# Nanobody mutations at the surface of a Proteus YnfC family lipoprotein

The nanobody covered a surface of this YnfC family lipoprotein from Proteus made up of one face of a helix, the strands beside it and adjoining loops. All structures and binding effects described here were computed, not measured.

Target sequence: MKTIIMVSVFVLNLFSVNAEAKSNYTFEELEQMIHDGNKIPDSKTPVLSKFYSFDSPFKECRKGADVVIENAKGMFPVVIDIDNEKEKHFKFRAAQLRDVFTLECVNDEQRVYNAEYK

Starting nanobody: QVQLQESGGGLVQAGGSLTLSCAVSGLTIENYVVGWFRQAPGKEREFVAAINVALGLTYYTDSVKGRFTISRDNAKNTVFLQMNSLKPEDTAVYYCAAERPLGFNWSDDESEYDYWGQGTQVTVSS

Computed backbone of the complex, before any changes:
């Protein structure tokens, strides 16, 4: 009677990269995204934020964006999607604990969106 | 040392108006979210309104929408709460508070606010 050698290799591959999409991230994970070149995870379709202001001269919107981006340095990854002063269009996104924040300055209008992570 | 000083409270008849001020020293409000909270006798302190000063973004709890307006004057390092159409249920001690936001949003959770004023009494008589 030969006992089949039980191969007890319980080396589960280090957790599959196919893990479920995250609903939030830790500060440590956000910091790693900064070190990885400010790469922001995929998100769902954005929705208009409860905090919004529609009438904002481009110059004022752009100045406010610079303040909040500077405040985010080292804490949240930020990507500048559009930076076109001639067309009066500025857009950035930032990865946060629970969502992606988007601010857009378009002419004399400010738009603020949030998007859940996929 | 950071100080927040409320002023402008008082006694007013229902339907009247008051403007509260929150003068801030020891920090530059443009880097902060500044909020107003209130506490009625025997009740928990509740969120009223907030402003992300850099972006000019405002939020109001439902019971004050259309009646209250939060604003700022960066040169005076001051935030205001204009209260119109006051009701007896607006009677409370009003506190201003400031937080360096974690991210780009605001919080209606008082535990997220780092600095607090001493409060100013608003009393609305019927």

Numbering runs sequentially along each chain, without an antibody scheme. Each round mutated the parent, the best design up to that point.

In the starting binder, CDR1 residues E30 and N31 lay against target helix residues V67 and N71. In CDR2, A54 touched target V67, while L55 rested on target G64, V68 and L103 and made a backbone hydrogen bond to target Q110. CDR3 contributed R100 and F104.

## The helix face and neighbouring strands

Round 1. With L57→F/R100→Y in place, the binder was predicted to bind far worse. In the parent, L57 lay on target Y52 and V112, and R100 hydrogen-bonded to target N71. Tyrosine lacks arginine's flexible reach and may have missed that bond, but the variant could not be placed reliably.

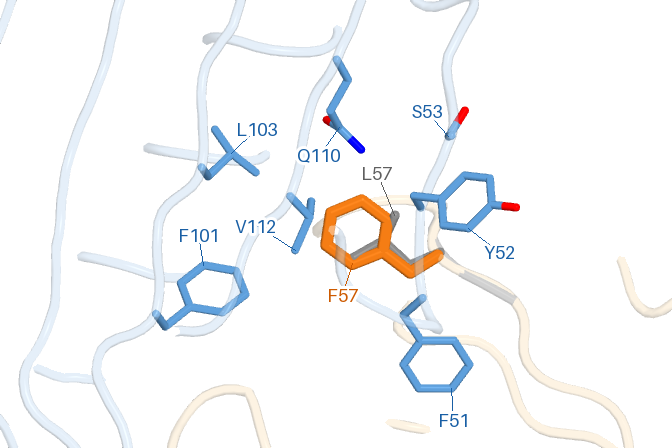
L57→F, laid onto the parent's pose near target Y52, Q110 and V112, with the old side chain gray, the new one orange and target residues blue. Dashes in these pictures mark polar contacts in a single prediction; the text counts only contacts that most of the models share.

Round 2. Introduced into the binder, A54→P/R100→Y/G103→T/F104→M greatly compromised predicted affinity and left no dependable pose. F104 had nestled among target V68, A72, F92, A94, Q96 and F101, with a backbone hydrogen bond to Q96. Methionine may fill this largely hydrophobic pocket less well than a flat ring, although R100 was also replaced.

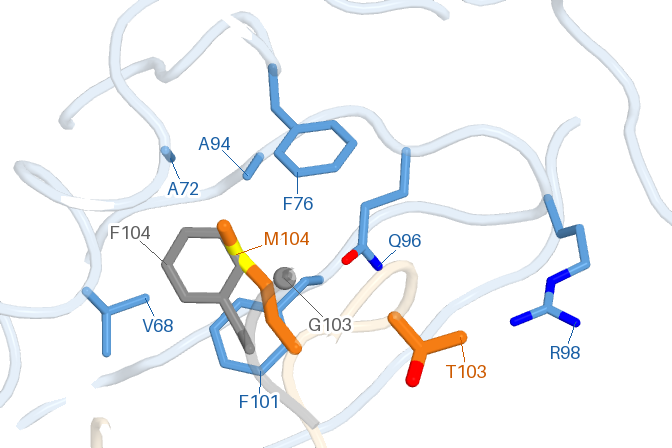
F104→M and G103→T, with target V68, A72, F76, Q96 and F101.

Round 3. The modelled complex with the E30→R/L57→I variant was much weaker than the parent's, and its geometry was uncertain. Arginine reversed the charge beside target V67, while isoleucine moved a branch closer to the backbone opposite target Y52 and V112. Either could have disturbed the fit.

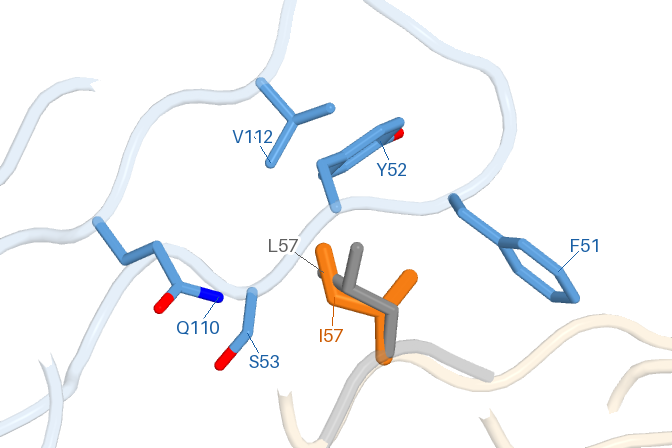
L57→I, laid onto the parent's pose near target Y52 and V112.

Round 4. As a result of E30→R/E99→Q/P101→V/N105→I, predicted affinity was lost, and no clear pose emerged. Binder E99 and P101 had made no lasting contacts, and N105 only grazed target Q96, D99 and N114. E30 was thus the only firm contact altered, though loop shape may also have changed.

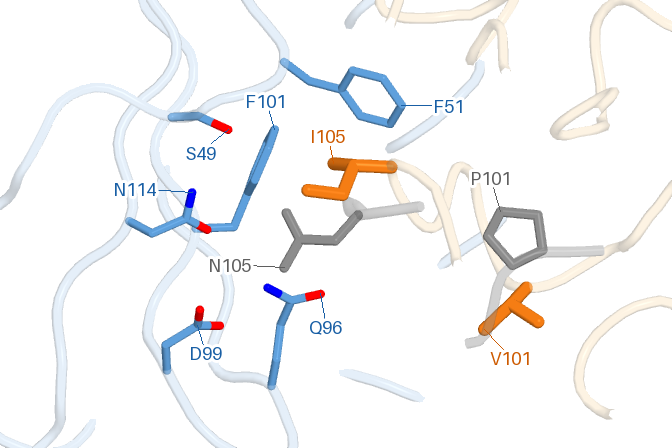
N105→I and P101→V, laid onto the parent's pose near target Q96, D99 and N114.

Round 5. The model suggested that E30→R/P101→V/N105→G/E112→S left affinity lower than before, again without a settled pose. Binder E112 had no steady contact to lose. The recurrence of E30→R hinted that positive charge suited this part of the helix poorly, but P101→V recurred too.

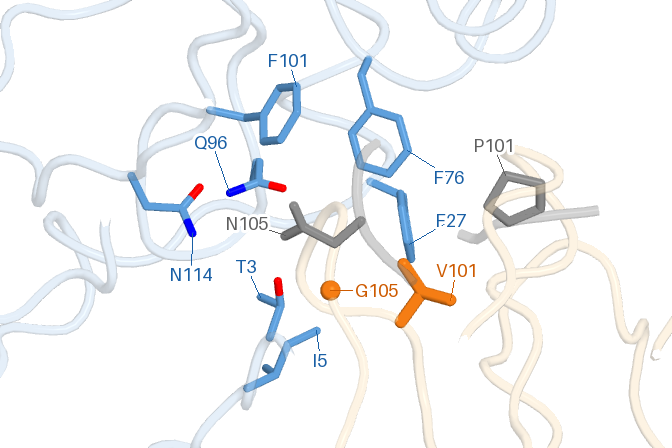
N105→G and P101→V, with target F76, Q96, F101 and N114.

Round 6. With N31→L/Y59→F/F104→L in place, the binder was expected to bind far worse. No trustworthy pose was found. Leucine removed the amide facing target N71 and put a smaller, nonaromatic group at the pocket beside target F92 and F101. Binder Y59 had lain outside the interface.

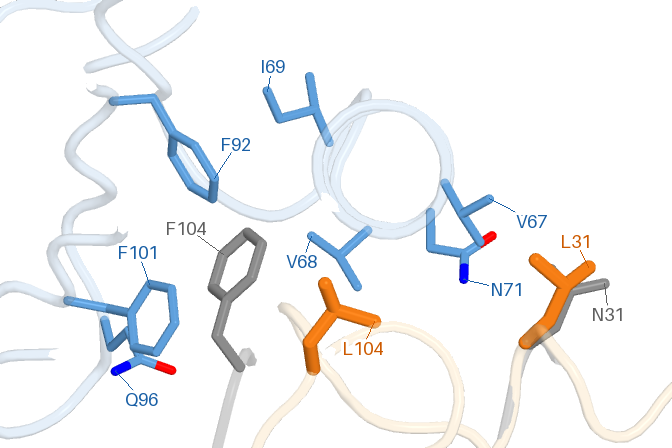
F104→L and N31→L, laid onto the parent's pose near target V68, N71, F92 and F101.

Round 7. Introducing G56→S/L57→R/G103→F/N105→G reduced predicted affinity and left the binder's position unresolved. Arginine brought a long, charged chain to target Y52 and V112. Replacing two glycines, neither in firm contact, may also have restricted the loops.

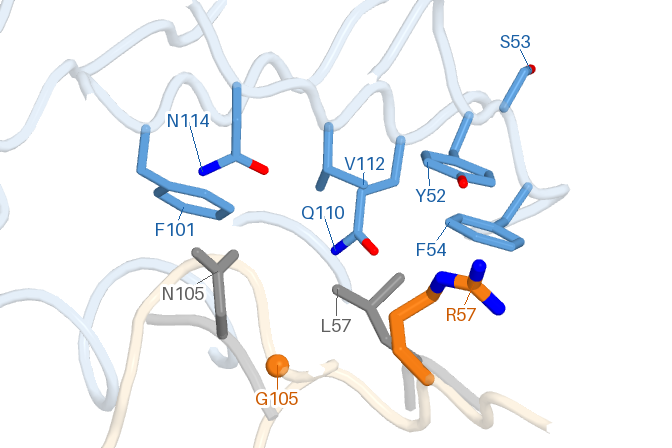
L57→R and N105→G, with target Y52, F54, V112 and N114.

Round 8. The T58→F/R100→Q/L102→F variant was predicted to form a looser complex than the parent, with no reliable pose. Binder T58 had no steady contact, and L102 merely brushed target M75, F76 and Q96. Glutamine can donate hydrogen bonds, but may have been too short to replace R100 at target N71.

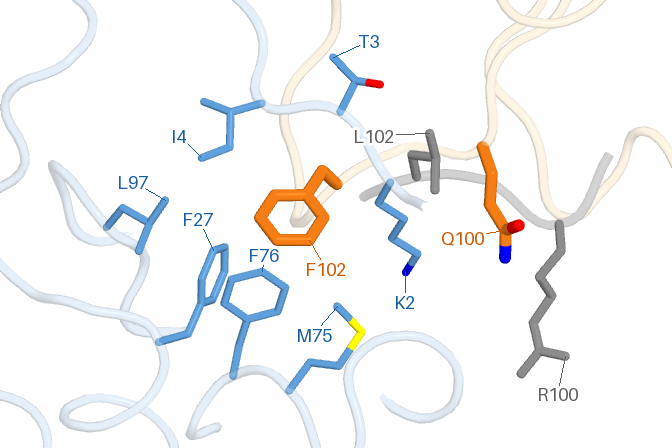
L102→F and R100→Q, with target F27, M75 and F76.

## The strand patch and the end of the helix

Round 9. As a result of L57→E/E112→A, predicted affinity was gained, and the variant became the parent. Where leucine had touched target Y52 and V112, E57 lay against target F54 and V112 and hydrogen-bonded to target Q110. Glutamate's methylenes can cover nonpolar surface while its tip accepts a bond. Binder position 112 stayed out of contact, but an indirect contribution was not excluded.

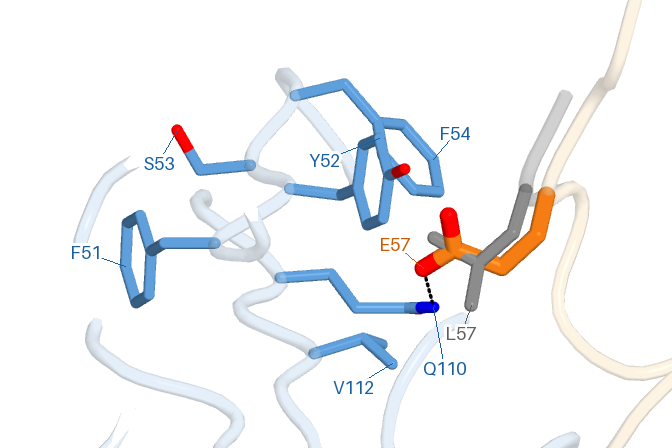
L57→E, with target Y52, F54, Q110 and V112.

Round 10. The model suggested that G56→A/E57→L/P101→L left affinity higher than before, and these mutations were carried forward. In a shifted pose, L57 kept the contacts with target F54 and V112 but gave up the bond to target Q110, and A56 still only skimmed F54. Unlike the proline, L101 reached target V68. Binder E30 and L102 lost contacts with target V67 and F27, respectively. New hydrophobic packing may have outweighed these losses.

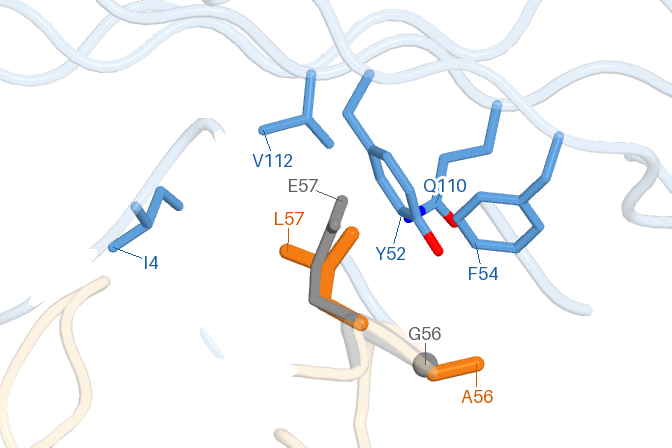
E57→L and G56→A, with the old binder laid onto the new pose near target F54, Q110 and V112.

Round 11. With E99→Y/L102→V/N105→D/A112→V in place, the binder was predicted to bind better, and it became the parent. The pose shifted again. V102 retained the leucine's contact with target M75 and added a backbone-to-backbone hydrogen bond with target A72, perhaps because a shorter side chain allowed a closer approach. D105 lost the hydrogen bond that N105 had by then formed with target Q96. Binder positions 99 and 112 remained out of contact.

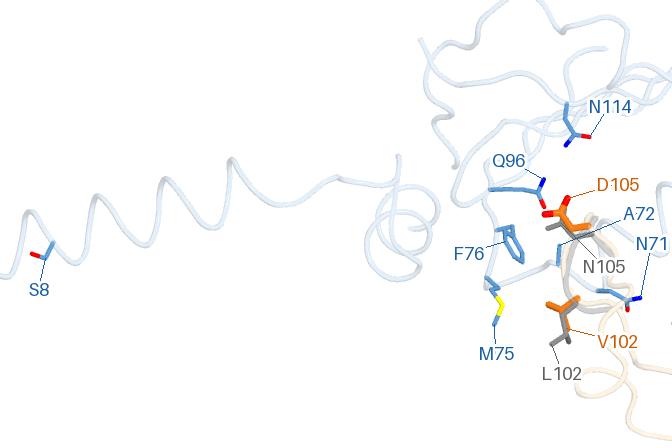
L102→V and N105→D, with target A72, M75, F76 and Q96.

## The polar edge of the helix and the hydrophobic pocket

Round 12. Introduced into the binder, N31→R/R100→G/L101→V severely compromised predicted affinity. In the parent, N31 and R100 both hydrogen-bonded to target N71, which L101 now touched only lightly. The variant adopted a different pose in which none of the three held a steady contact, suggesting that the paired bonds had helped orient the binder.

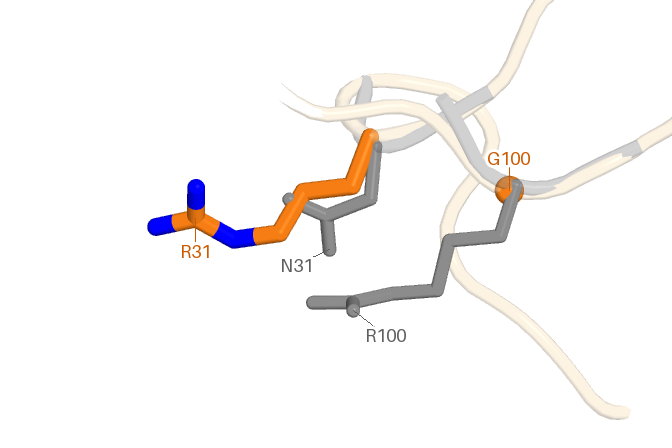
N31→R and R100→G, with the old binder laid onto the new pose and no target residue close enough to be drawn.

Round 13. The modelled complex with the E30→K/L57→W/R100→L/V102→Y variant was far weaker than the parent's and could not be positioned with confidence. E30 had by now formed a salt bridge with target K63, which lysine would be expected to repel. Leucine could not bond to target N71, and the large rings may have crowded target F54 and M75.

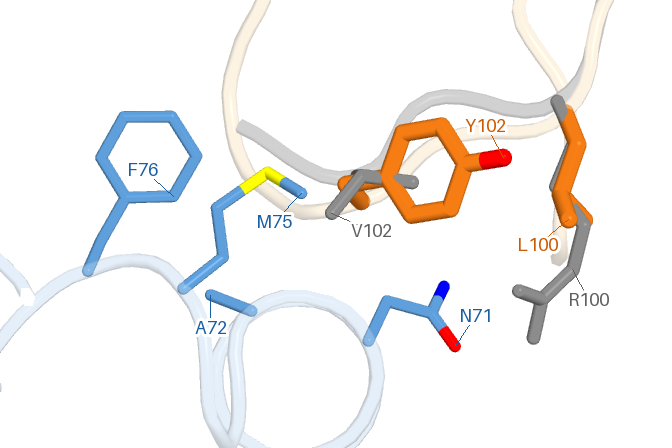
V102→Y and R100→L, laid onto the parent's pose near target N71, A72 and M75.

Round 14. As a result of N52→G/R100→I/L101→F, much predicted affinity was lost, along with any defined pose. Binder N52 and L101 had only grazed target V68 and N71, respectively. The clearest loss was again R100's hydrogen bond, which an isoleucine side chain cannot make.

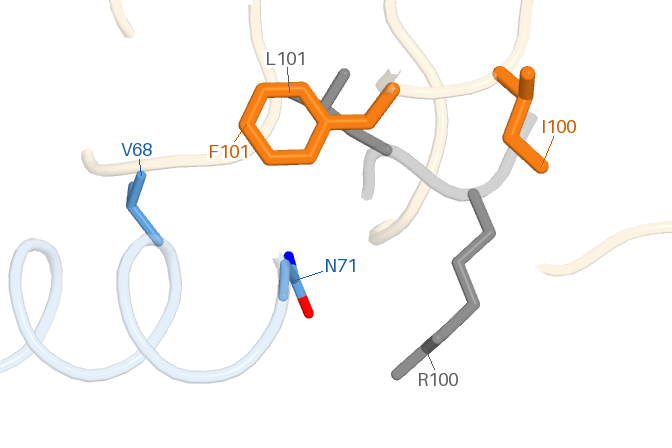
L101→F and R100→I, with target V68 and N71.

Round 15. The model suggested that L57→R/F104→Y left affinity far lower than before, with the pose undetermined. The pocket around F104 now included target F76, and burying a hydroxyl there could be costly. Arginine may equally have unsettled the packing on target F54 and V112.

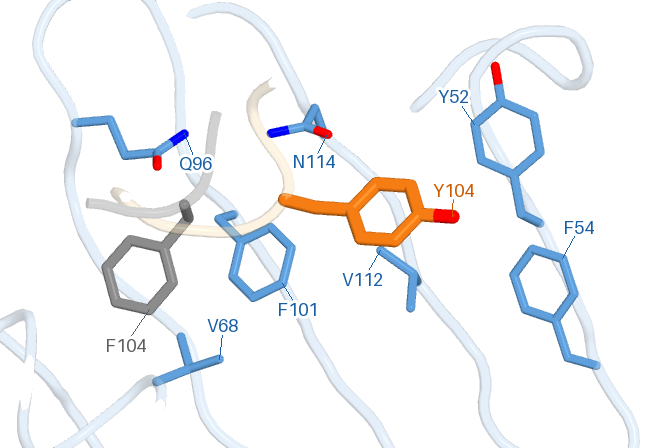
F104→Y, with target V68, Q96 and F101.

Round 16. With L55→M/V102→W/G103→S/F104→D in place, the binder was expected to bind far worse, and no credible pose remained. Aspartate offered a charge to the hydrophobic pocket, a likely penalty. Methionine also altered the fit against target G64, V68 and L103, while tryptophan added bulk beside target M75.

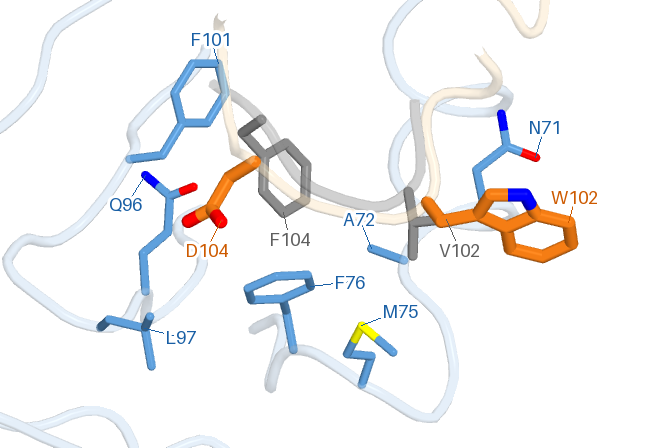
F104→D and V102→W, laid onto the parent's pose near target A72, M75, F76 and F101.

## The whole interface

The best design came from round 11, with a confidently modelled interface and predicted binding far better than at the start. Overall, it carried G56→A/E99→Y/P101→L/L102→V/N105→D/E112→V, with position 57 back at leucine.

Final nanobody: QVQLQESGGGLVQAGGSLTLSCAVSGLTIENYVVGWFRQAPGKEREFVAAINVALALTYYTDSVKGRFTISRDNAKNTVFLQMNSLKPEDTAVYYCAAYRLVGFDWSDDESVYDYWGQGTQVTVSS

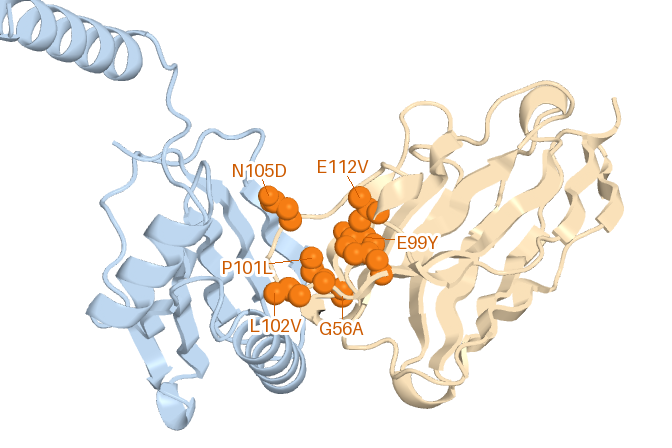
The final complex, with the target pale blue, the binder pale orange and side chains that differ from the start as orange spheres.

No mutation was tested alone, so individual preferences remain inferences. The predictions favored phenylalanine at binder position 104, in the pocket formed by target V68, A72, F76, F92, A94, Q96 and F101. Along the helix, they favored binder N31 and R100 as hydrogen-bonding partners for target N71, acidic E30 opposite target K63, and compact V102 beside target A72 and M75.

In CDR2, the favored arrangement placed small A54 against target G64 and V67, L55 against target V68 and L103, and A56 against target F54. Position 57 accepted leucine or glutamate over target F54 and V112.

The predictions argued against replacing binder R100 or F104, putting positive charge at position 30, using arginine, isoleucine or aromatic residues at 57, and adding aromatic bulk at 102.